# Fitting an antibody Fv to a radical SAM protein

The surface this antibody covers is a patch of helices and adjoining loops on a radical SAM protein from Eubacteriales. It mixes acidic, basic and hydrophobic side chains.

Target sequence: MTPTHFTDAVLEALGDEEWPVPVVWNCGGYEKPETLRRLEGKVQVYLPDLKYGLSEPACKYSGAADYFDWAKRAILEMFRQTGPYRMENGLLKQGVLIRHLLLPGELENTRRVIDWVAESFRPGEVLFSLMSQYTPQPGAEGKLARHVTKAEYRAAVEYMENCGITDGYTQERTSAREEYTPAFDLRGI

Starting Fv: VH: EVKLQQSGAELARPGTSVKLSCKASGYVDLGKYTQWIKQRPGQGLEWIGAVRLLNGQTRFSQKFKGKATLTADKSSSTAYMQLSSLSSEDSAVYFCARISTNSYKYPALVLVYWGQGTSVTVSA VL: DIVMTQSQKFMSTSIGDRVSITCKASQNIFDDLAWYQQKPGQSPKLLIYSASNRHTGVPDRFIGSESGTDFTLTISNMQSEDLADYFCQQSNDYPLAFGAGTKLELK

A model of the two together, with the target as the first chain:
């Protein structure tokens, strides 16, 4: 599936004073729903990260054992605001695109994220981007000291497809582009 | 709307097995789980486990691992539960349940649709 | 695993009374709690989801509320058709868990 250039769509719309400019909101997903409610009517496209589906990696890598509980609620509030995604002329005009970066050695974490997306949304409702281009940060240790293997990514993509998620983006590790890889910050969300 | 039709009552002897079915019809999202719940006479509800119709993936309560086997037939939208090594403790009504596809209104894991229940009686 | 505790197995009440059924979660489940009504010989029916939202067709006398890990189903102006078993269920994560149930009876 060919990704849509969401940032470019916002930038290209800036010169059209008679048309609403799509506002794109990038976030790490660790947000309170009440904060998001203050944005209602003002954001057309949300690009939340959904980094963790298990408390252990969430605590270990970001110090936020309750990450998944809050990220789920944030994404559901985003979806309540925007409704099902809408594409026009190859551009995402409205909706939620959930971004998940597969981490090396953490396939079960990714499976839990996929489980939740598959359980929570119907086809046609949200877009899901499953990415493999984790780049080890200076000083990374343990599992995070390497890139994701082709076998790991293939397993995650197969799991996603088997769970019925057909609306989104996948990339081979050798063909992935950096603009679709969320920043990974060990200090927080 | 989803409707869940369960198989008929079972009378079984201790030590045998029984296989129950739950057929979903209407707007069935195959990517979602069919849940199984046990209720003994005069008692509460116990979650047994769940099976995803699309691919047969399962989740289990630890208590029921080894007792229950969950399978699915995607083409008929039917979930199956086999109970093995039956004892009097397995005498109960067994329900299947599913979530709503209305994700605007209902969060996941809220059981909106319920089958009518299947009574299993285990007697010597 | 998340454990749901309904400490009162039976509650005696009268038509017209205000009745409160409680349920406690063993850990924070935010508002991920559902209430079900079950009458003899019937399947459970969803009453409340997300701790306080009524399912379609549920009378407004059924009120769900929460405080921390304590959840309450209140029936204002109890009716004869409300005599049933009531179960809470956490909908936060697998494994799913139900409370043991509370049976409403007439005095």
């Amino acid at each position: 599936m060919t990704p849509t250039h969401f940032t470019d769509a916002v930038l290209e719309a800036l010169g059209d004073e008679e048309w609403p400019v799509p506002v794109v909101w990038n976030c790490g997903g660790y947000e309170k729903p009440e904060t998001l409610r203050r944005l209602e009517g003002k954001v057309q496209v949300y690009l939340p990260d959904l980094k963790y589906g298990l408390s252990e990696p969430a605590c270990k890598y970001s110090g936020a054992a309750d990450y998944f509980d809050w990220a789920k609620r944030a994404i559901l509030e985003m979806f309540r605001q925007t409704g099902p995604y809408r594409m026009e002329n190859g551009l995402l005009k409205q909706g939620v695109l959930i971004r998940h970066l597969l981490l090396p050695g953490e396939l079960e974490n990714t499976r839990r994220v996929i489980d939740w997306v598959a359980e929570s949304f119907r086809p046609g409702e949200v877009l899901f981007s499953l990415m493999s281009q984790y780049t080890p940060q200076p000083g990374a240790e343990g599992k995070l000291a390497r890139h994701v293997t082709k076998a790991e990514y293939r397993a995650a993509v197969e799991y996603m497809e088997n769970c019925g998620i057909t609306d989104g983006y996948t990339q081979e590790r050798t063909s992935a582009r950096e603009e679709y890889t969320p920043a990974f910050d060990l200090r927080g969300i | 709307e989803v409707k869940l039709q369960q198989s008929g009552a079972e009378l079984a002897r201790p030590g045998t097995s029984v296989k129950l079915s739950c057929k979903a019809s209407g707007y069935v999202d195959l990517g979602k789980y069919t849940q199984w719940i046990k209720q003994r006479p005069g008692q509460g509800l116990e979650w047994i486990g769940a099976v995803r119709l699309l691919n047969g993936q399962t989740r289990f309560s630890q208590k029921f691992k080894g007792k229950a086997t969950l399978t699915a037939d995607k083409s008929s939208s039917t979930a199956y539960m086999q109970l093995s090594s039956l004892s009097s403790e397995d005498s109960a009504v067994y329900f299947c349940a599913r979530i709503s596809t209305n994700s605007y209104k209902y969060p996941a894991l809220v059981l909106v649709y319920w089958g009518q229940g299947t009574s299993v009686t285990v007697s010597a | 695993d998340i454990v749901m505790t309904q400490s009162q197995k039976f509650m005696s009440t009268s038509i017209g009374d205000r009745v409160s059924i409680t349920c406690k979660a063993s850990q924070n489940i935010f508002d991920d709690l559902a209430w079900y009504q079950q009458k003899p010989g019937q399947s459970p029916k969803l009453l409340i989801y997300s701790a306080s939202n009524r399912h379609t067709g549920v009378p407004d006398r059924f009120i769900g509320s929460e405080s921390g890990t304590d959840f309450t189903l209140t029936i204002s102006n109890m009716q004869s058709e409300d005599l049933a078993d009531y179960f809470c269920q956490q909908s936060n994560d697998y494994p799913l868990a139900f409370g043991a149930g509370t049976k409403l009876e007439l005095k």

Structures and outcomes alike are computed, not measured: each change in binding reflects how a structure prediction model rates that variant's interface.

The prefixes H: and L: mark the binder's heavy and light chains, and residues without a prefix belong to the target. Numbering runs sequentially along each chain and follows no antibody scheme. Each step makes one swap in the current lead, the best design so far, and is judged against it.

## Around Asp115 and Glu119

Step 1. What is the effect of lysine in place of H:Arg52, in CDR-H2?

Result: The predicted effect is negative, and arginine stays. It forms a salt bridge with Asp115 and rests against Cys163, whereas lysine cannot be placed reliably. Positive charge alone seems insufficient here.

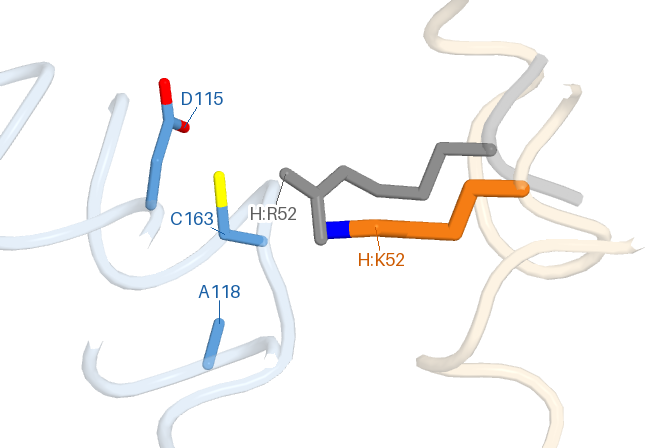
Lysine in place of H:Arg52, with the old side chain gray, the new one orange, and target residues Asp115, Ala118 and Cys163 blue. Dashes in these pictures mark polar contacts in a single prediction; the text counts only contacts that most of the models share.

Step 2. How does tryptophan in place of L:Tyr94, in CDR-L3, fare?

Result: The modelled interface improves, and L:Trp94 joins the current lead. Tyrosine only grazes Glu119, while tryptophan lies against it and makes a hydrogen bond. The indole's broad face and NH donor plausibly suit glutamate. H:Gln57 also gains a hydrogen bond to Asp115.

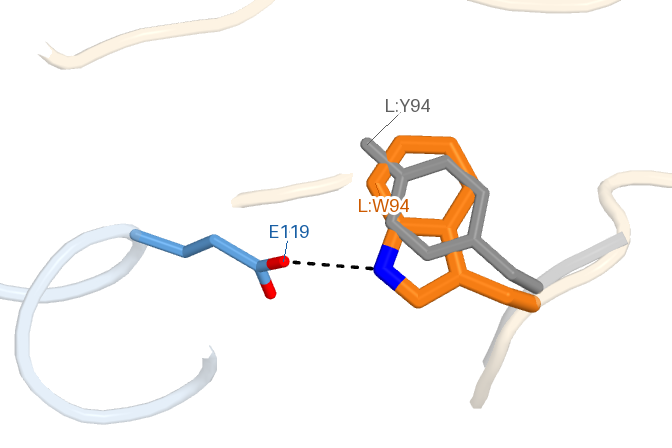
Tryptophan in place of L:Tyr94, shown with Glu119.

Step 3. What follows from arginine in place of L:Trp94?

Result: The swap is computed to be unfavorable, so tryptophan remains. Arginine makes a salt bridge to Glu119 but gives up the ring's packing. H:Arg59 loses its own bridge to Glu119, though it also escapes the like charge of Arg112. The two binder arginines may compete for one partner.

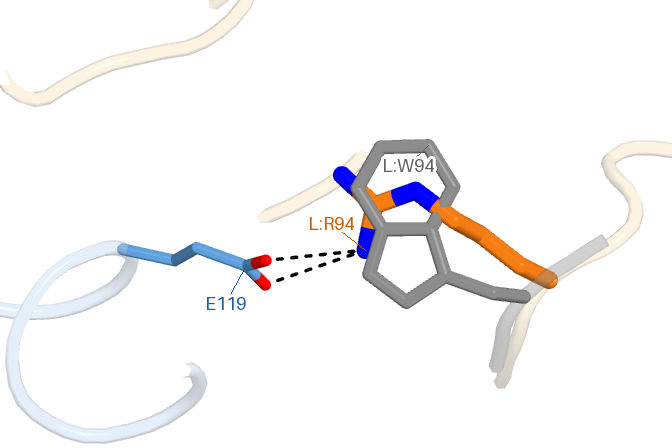
Arginine in place of L:Trp94, shown with Glu119.

## The Arg73 helix and the Cys163 region

Step 4. What does tryptophan in place of L:Asp32, in CDR-L1, do?

Result: The predicted effect is positive, and the swap is carried forward. A salt bridge to Arg73 gives way to packing against Lys72, Arg73 and Leu76. Heavy-chain contacts shift too, with H:Tyr33 replacing H:Gln57 as a hydrogen-bond partner of Asp115. The benefit could come from adding the ring, removing the aspartate, or these wider shifts.

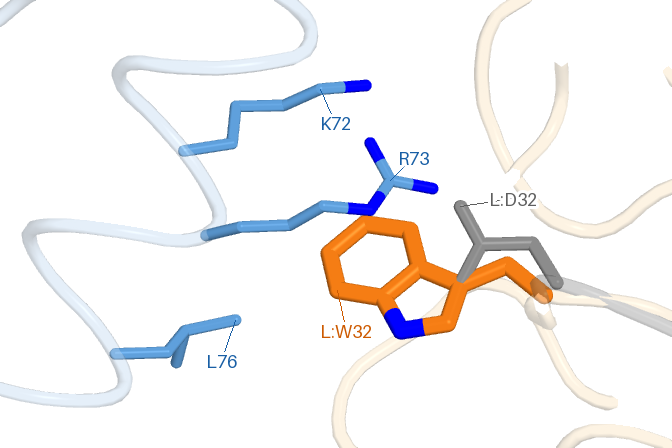
Tryptophan in place of L:Asp32, with Lys72, Arg73 and Leu76.

Step 5. What about glycine in place of L:Phe30, in the same loop?

Result: The modelled interface deteriorates sharply, and phenylalanine is kept. Its ring covers Asp69, Trp70 and Arg73, while glycine scarcely reaches Arg73. Losing this packing is the likely cost, although contacts elsewhere also rearrange.

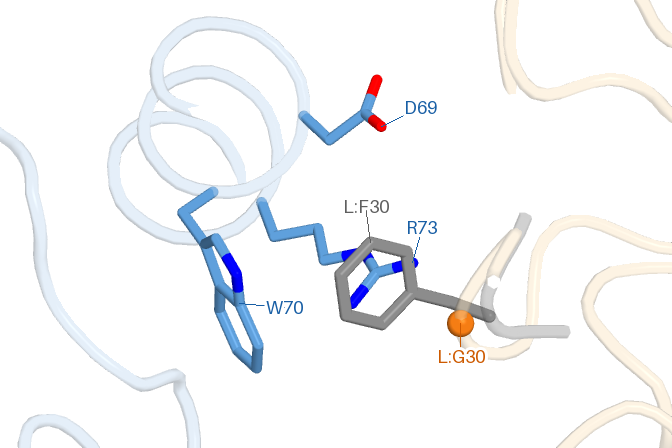
Glycine in place of L:Phe30, with Asp69, Trp70 and Arg73.

Step 6. How does the design respond to histidine in place of H:Leu54, in CDR-H2?

Result: This is computed to be strongly unfavorable, so leucine stays. Leucine sits against Cys163, whereas histidine merely skims Glu161 through Gly164. Among other shifts, H:Arg52 loses its salt bridge to Asp115. A polar ring probably fits this cysteine poorly and unsettles the neighboring arginine.

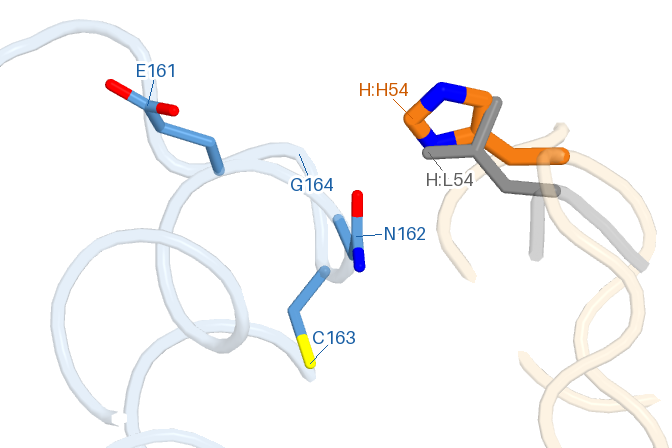
Histidine in place of H:Leu54, with Glu161, Asn162, Cys163 and Gly164.

Step 7. What comes of arginine in place of H:Gly31, in CDR-H1?

Result: The swap is computed to be favorable and enters the current lead. Glycine has only marginal contact with Glu119 and Cys163. Arginine hydrogen-bonds to the Phe121 backbone and lies along Pro123 and Gly164, suggesting that its reach matters, since it forms no salt bridge. Elsewhere, L:Trp94 regains its hold on Glu119, while H:Tyr33 loses hydrogen bonds.

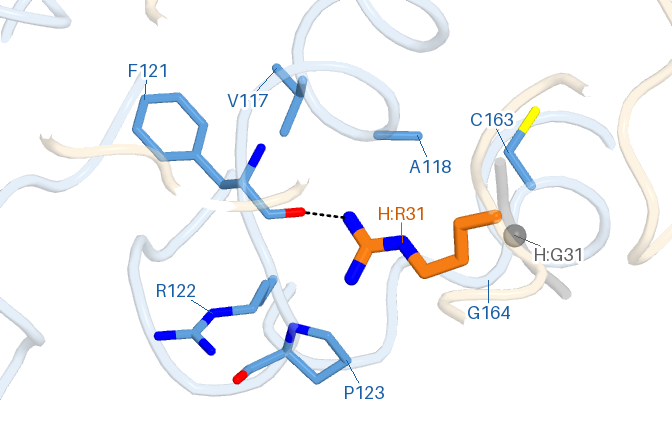
Arginine in place of H:Gly31, with target residues including Phe121, Pro123 and Gly164.

Step 8. What is the effect of valine in place of L:Phe30?

Result: The predicted effect is neutral, and phenylalanine is retained. Valine still packs against Asp69 and Trp70 but leaves Arg73, which gains a salt bridge from L:Asp31. Set beside the glycine result, this suggests that the position needs some hydrophobic bulk, though not necessarily a ring.

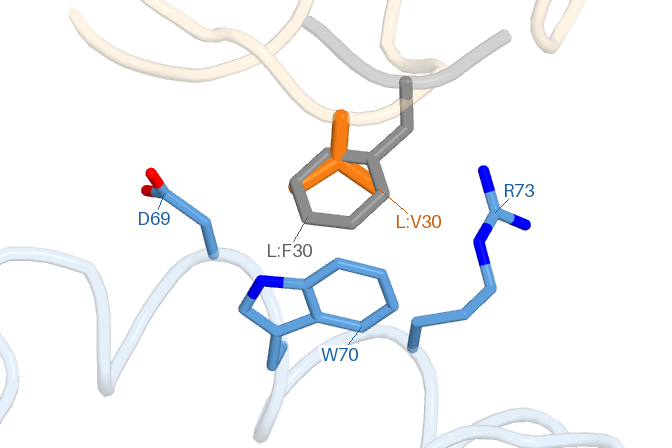
Valine in place of L:Phe30, with Asp69, Trp70 and Arg73.

Step 9. How does aspartate in place of H:Asn55, in CDR-H2, fare?

Result: The modelled interface deteriorates, so asparagine remains. Its hydrogen bond to the Asn162 backbone dwindles to a faint contact, despite new contacts from H:Arg31 and H:Arg52. Aspartate has a similar shape but lacks the amide NH2, which probably donates to a backbone carbonyl.

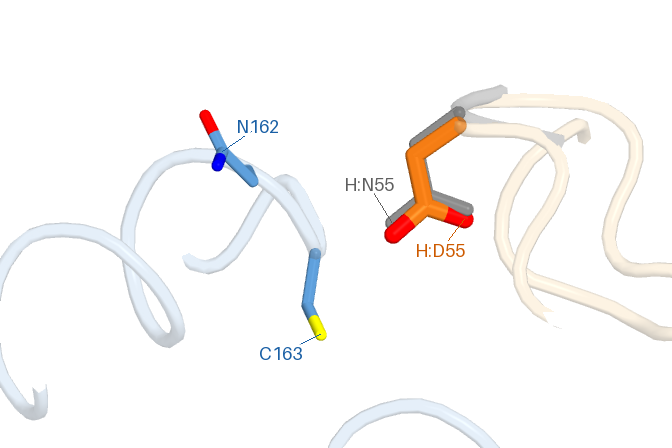
Aspartate in place of H:Asn55, with Asn162 and Cys163.

Step 10. What does leucine in place of L:Asp93, in CDR-L3, do?

Result: The predicted effect is strongly negative, and the swap is dropped. Aspartate forms a salt bridge with Arg112, which leucine cannot supply. That loss is a plausible cause, but leucine's position is too uncertain to say more.

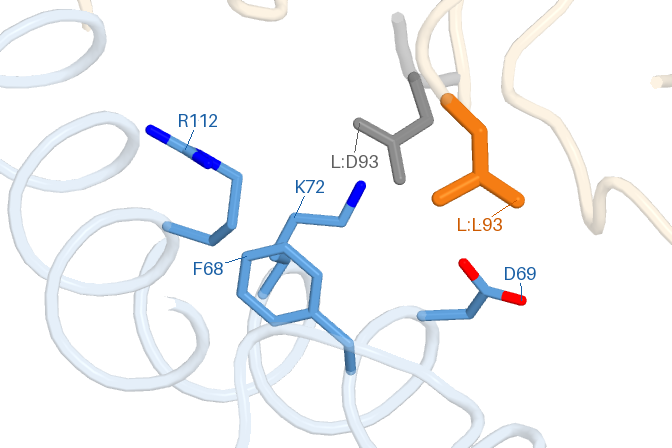
Leucine in place of L:Asp93, with Phe68, Asp69, Lys72 and Arg112.

Step 11. What follows from glycine in place of L:Trp32?

Result: The modelled interface improves, and the current lead now carries L:Gly32. Packing against Lys72, Arg73 and Leu76 shrinks to a glancing contact with Arg73, so the local contacts do not explain the gain. However, L:Asp31 gains a salt bridge to Arg73, and H:Tyr104 meets Gly83. Glycine may give its neighbors room to settle, and the ring added in step 4 is evidently dispensable.

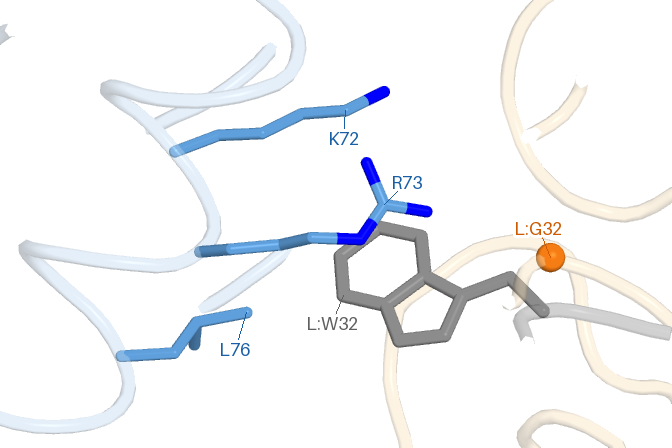
Glycine in place of L:Trp32, with Lys72, Arg73 and Leu76.

## The Arg122 loop and its flanking helices

Step 12. What about valine in place of H:Thr101, in CDR-H3?

Result: The modelled interface is essentially unchanged, and threonine stays. Both similarly shaped side chains lean on Arg122, so the hydroxyl appears to add little.

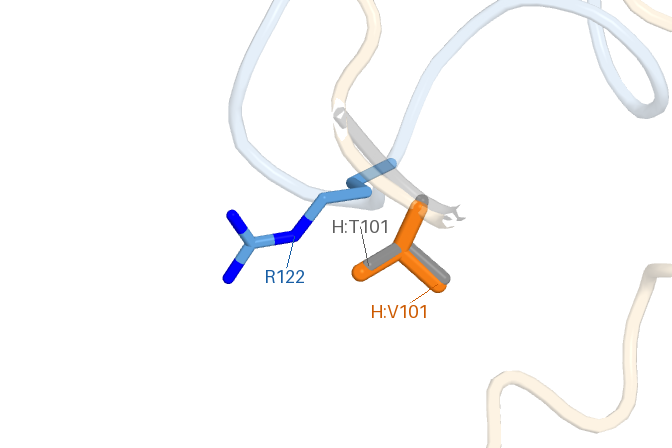
Valine in place of H:Thr101, shown with Arg122.

Step 13. What comes of leucine in place of H:Tyr27, in CDR-H1?

Result: The swap is computed to be neutral and is not adopted. Tyrosine rests on Arg122, while leucine makes no consistent target contact. Either that packing matters little, or new packing between H:Gln57 and Tyr159 offsets its loss.

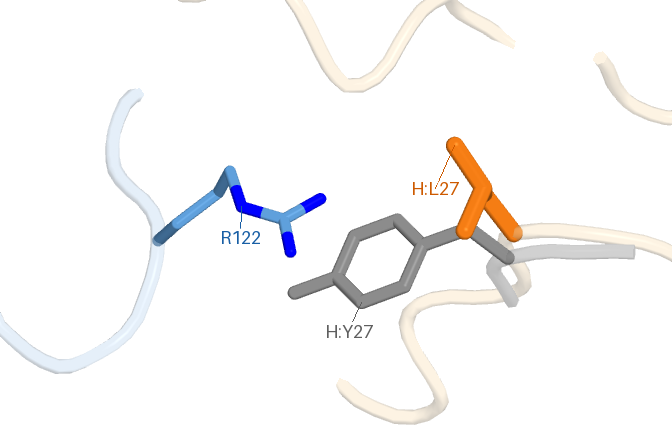
Leucine in place of H:Tyr27, shown with Arg122.

Step 14. How does the design respond to asparagine in place of H:Lys32, also in CDR-H1?

Result: The predicted effect is negative, so lysine is kept. It hydrogen-bonds to the backbone of Ala118 and Phe121 and lies against Glu119. Asparagine only brushes Ala118 and Glu119, and is probably too short to reach the carbonyls at this helix end.

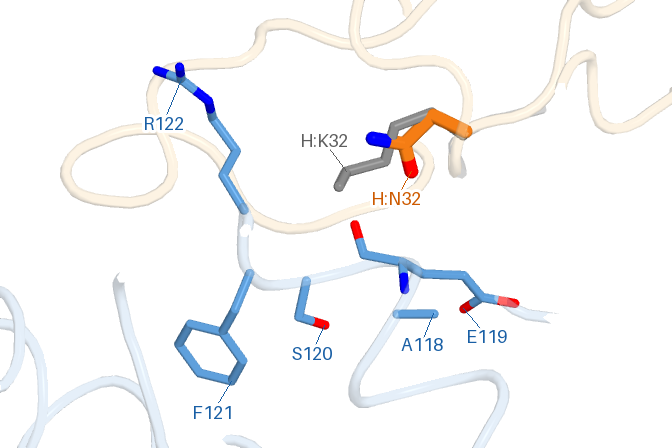
Asparagine in place of H:Lys32, with Ala118 through Arg122.

Step 15. What is the effect of phenylalanine in place of H:Tyr104, in CDR-H3?

Result: No clear change is predicted, and tyrosine remains. Phenylalanine keeps the packing against Phe79 and Gly83 while losing Arg80. The hydroxyl therefore seems optional.

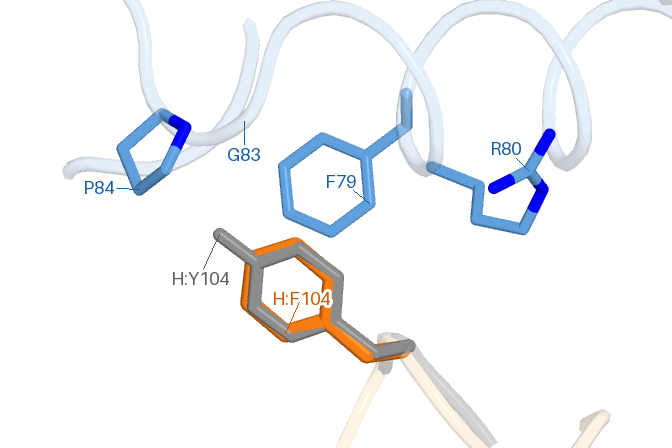
Phenylalanine in place of H:Tyr104, with Phe79, Arg80, Gly83 and Pro84.

Step 16. How does histidine in place of H:Arg52 fare?

Result: It is computed to be highly unfavorable, and arginine stays. The Asp115 salt bridge disappears, contact with Cys163 becomes slight, and H:Leu54 also loses its packing there. Together with the lysine result, this suggests that the site favors arginine's length and flat, charged guanidinium group.

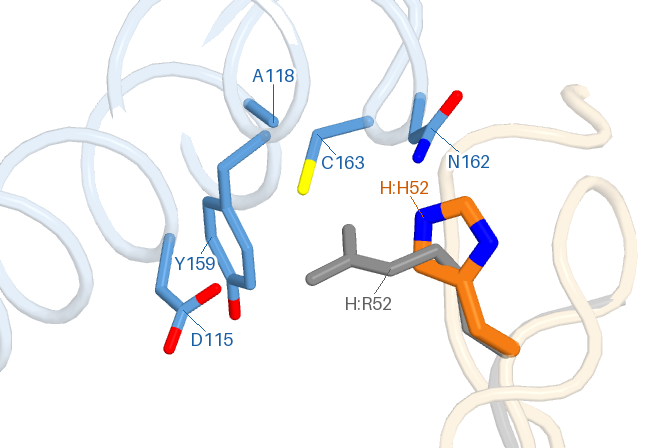
Histidine in place of H:Arg52, with target residues including Asp115, Tyr159 and Cys163.

## The whole interface

The best design carries arginine in place of H:Gly31, glycine in place of L:Asp32 and tryptophan in place of L:Tyr94. Its interface is modelled with confidence and is predicted to be far better than the starting one.

Final Fv: VH: EVKLQQSGAELARPGTSVKLSCKASGYVDLRKYTQWIKQRPGQGLEWIGAVRLLNGQTRFSQKFKGKATLTADKSSSTAYMQLSSLSSEDSAVYFCARISTNSYKYPALVLVYWGQGTSVTVSA VL: DIVMTQSQKFMSTSIGDRVSITCKASQNIFDGLAWYQQKPGQSPKLLIYSASNRHTGVPDRFIGSESGTDFTLTISNMQSEDLADYFCQQSNDWPLAFGAGTKLELK

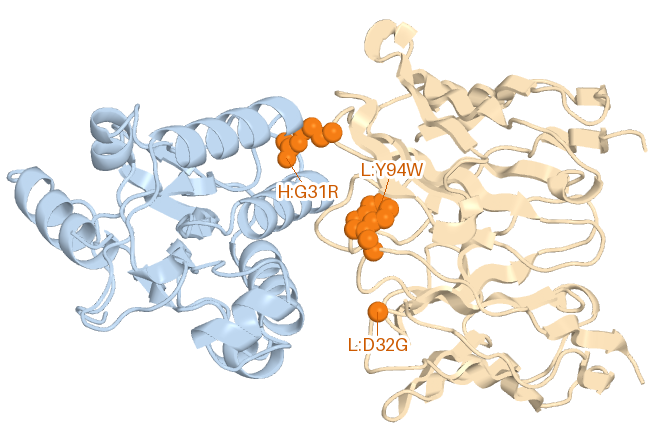
The final complex, with the target pale blue, the binder pale orange, and side chains that differ from the start as orange spheres.

On the heavy chain, the predictions favor arginine at H:52 for Asp115, beside a nonpolar H:Leu54 on Cys163. They also favor hydrogen-bond donors that reach the target's backbone: H:Arg31, H:Lys32 and H:Asn55. On the light chain, they favor acidic L:Asp93 opposite Arg112, tryptophan at L:94 against Glu119, and phenylalanine or valine at L:30 over Asp69 and Trp70. Glycine is the best of the residues tried at L:32, despite making little contact. H:27, H:101 and H:104 tolerate the swaps tested.

The predictions argue against histidine at H:52 or H:54, shortening H:Lys32, making H:Asn55 acidic, stripping the side chain from L:30, and trading L:Asp93 for leucine. Charge matching alone is a poor guide on this surface, since neither lysine at H:52 nor arginine at L:94 is predicted to equal the residue it replaces.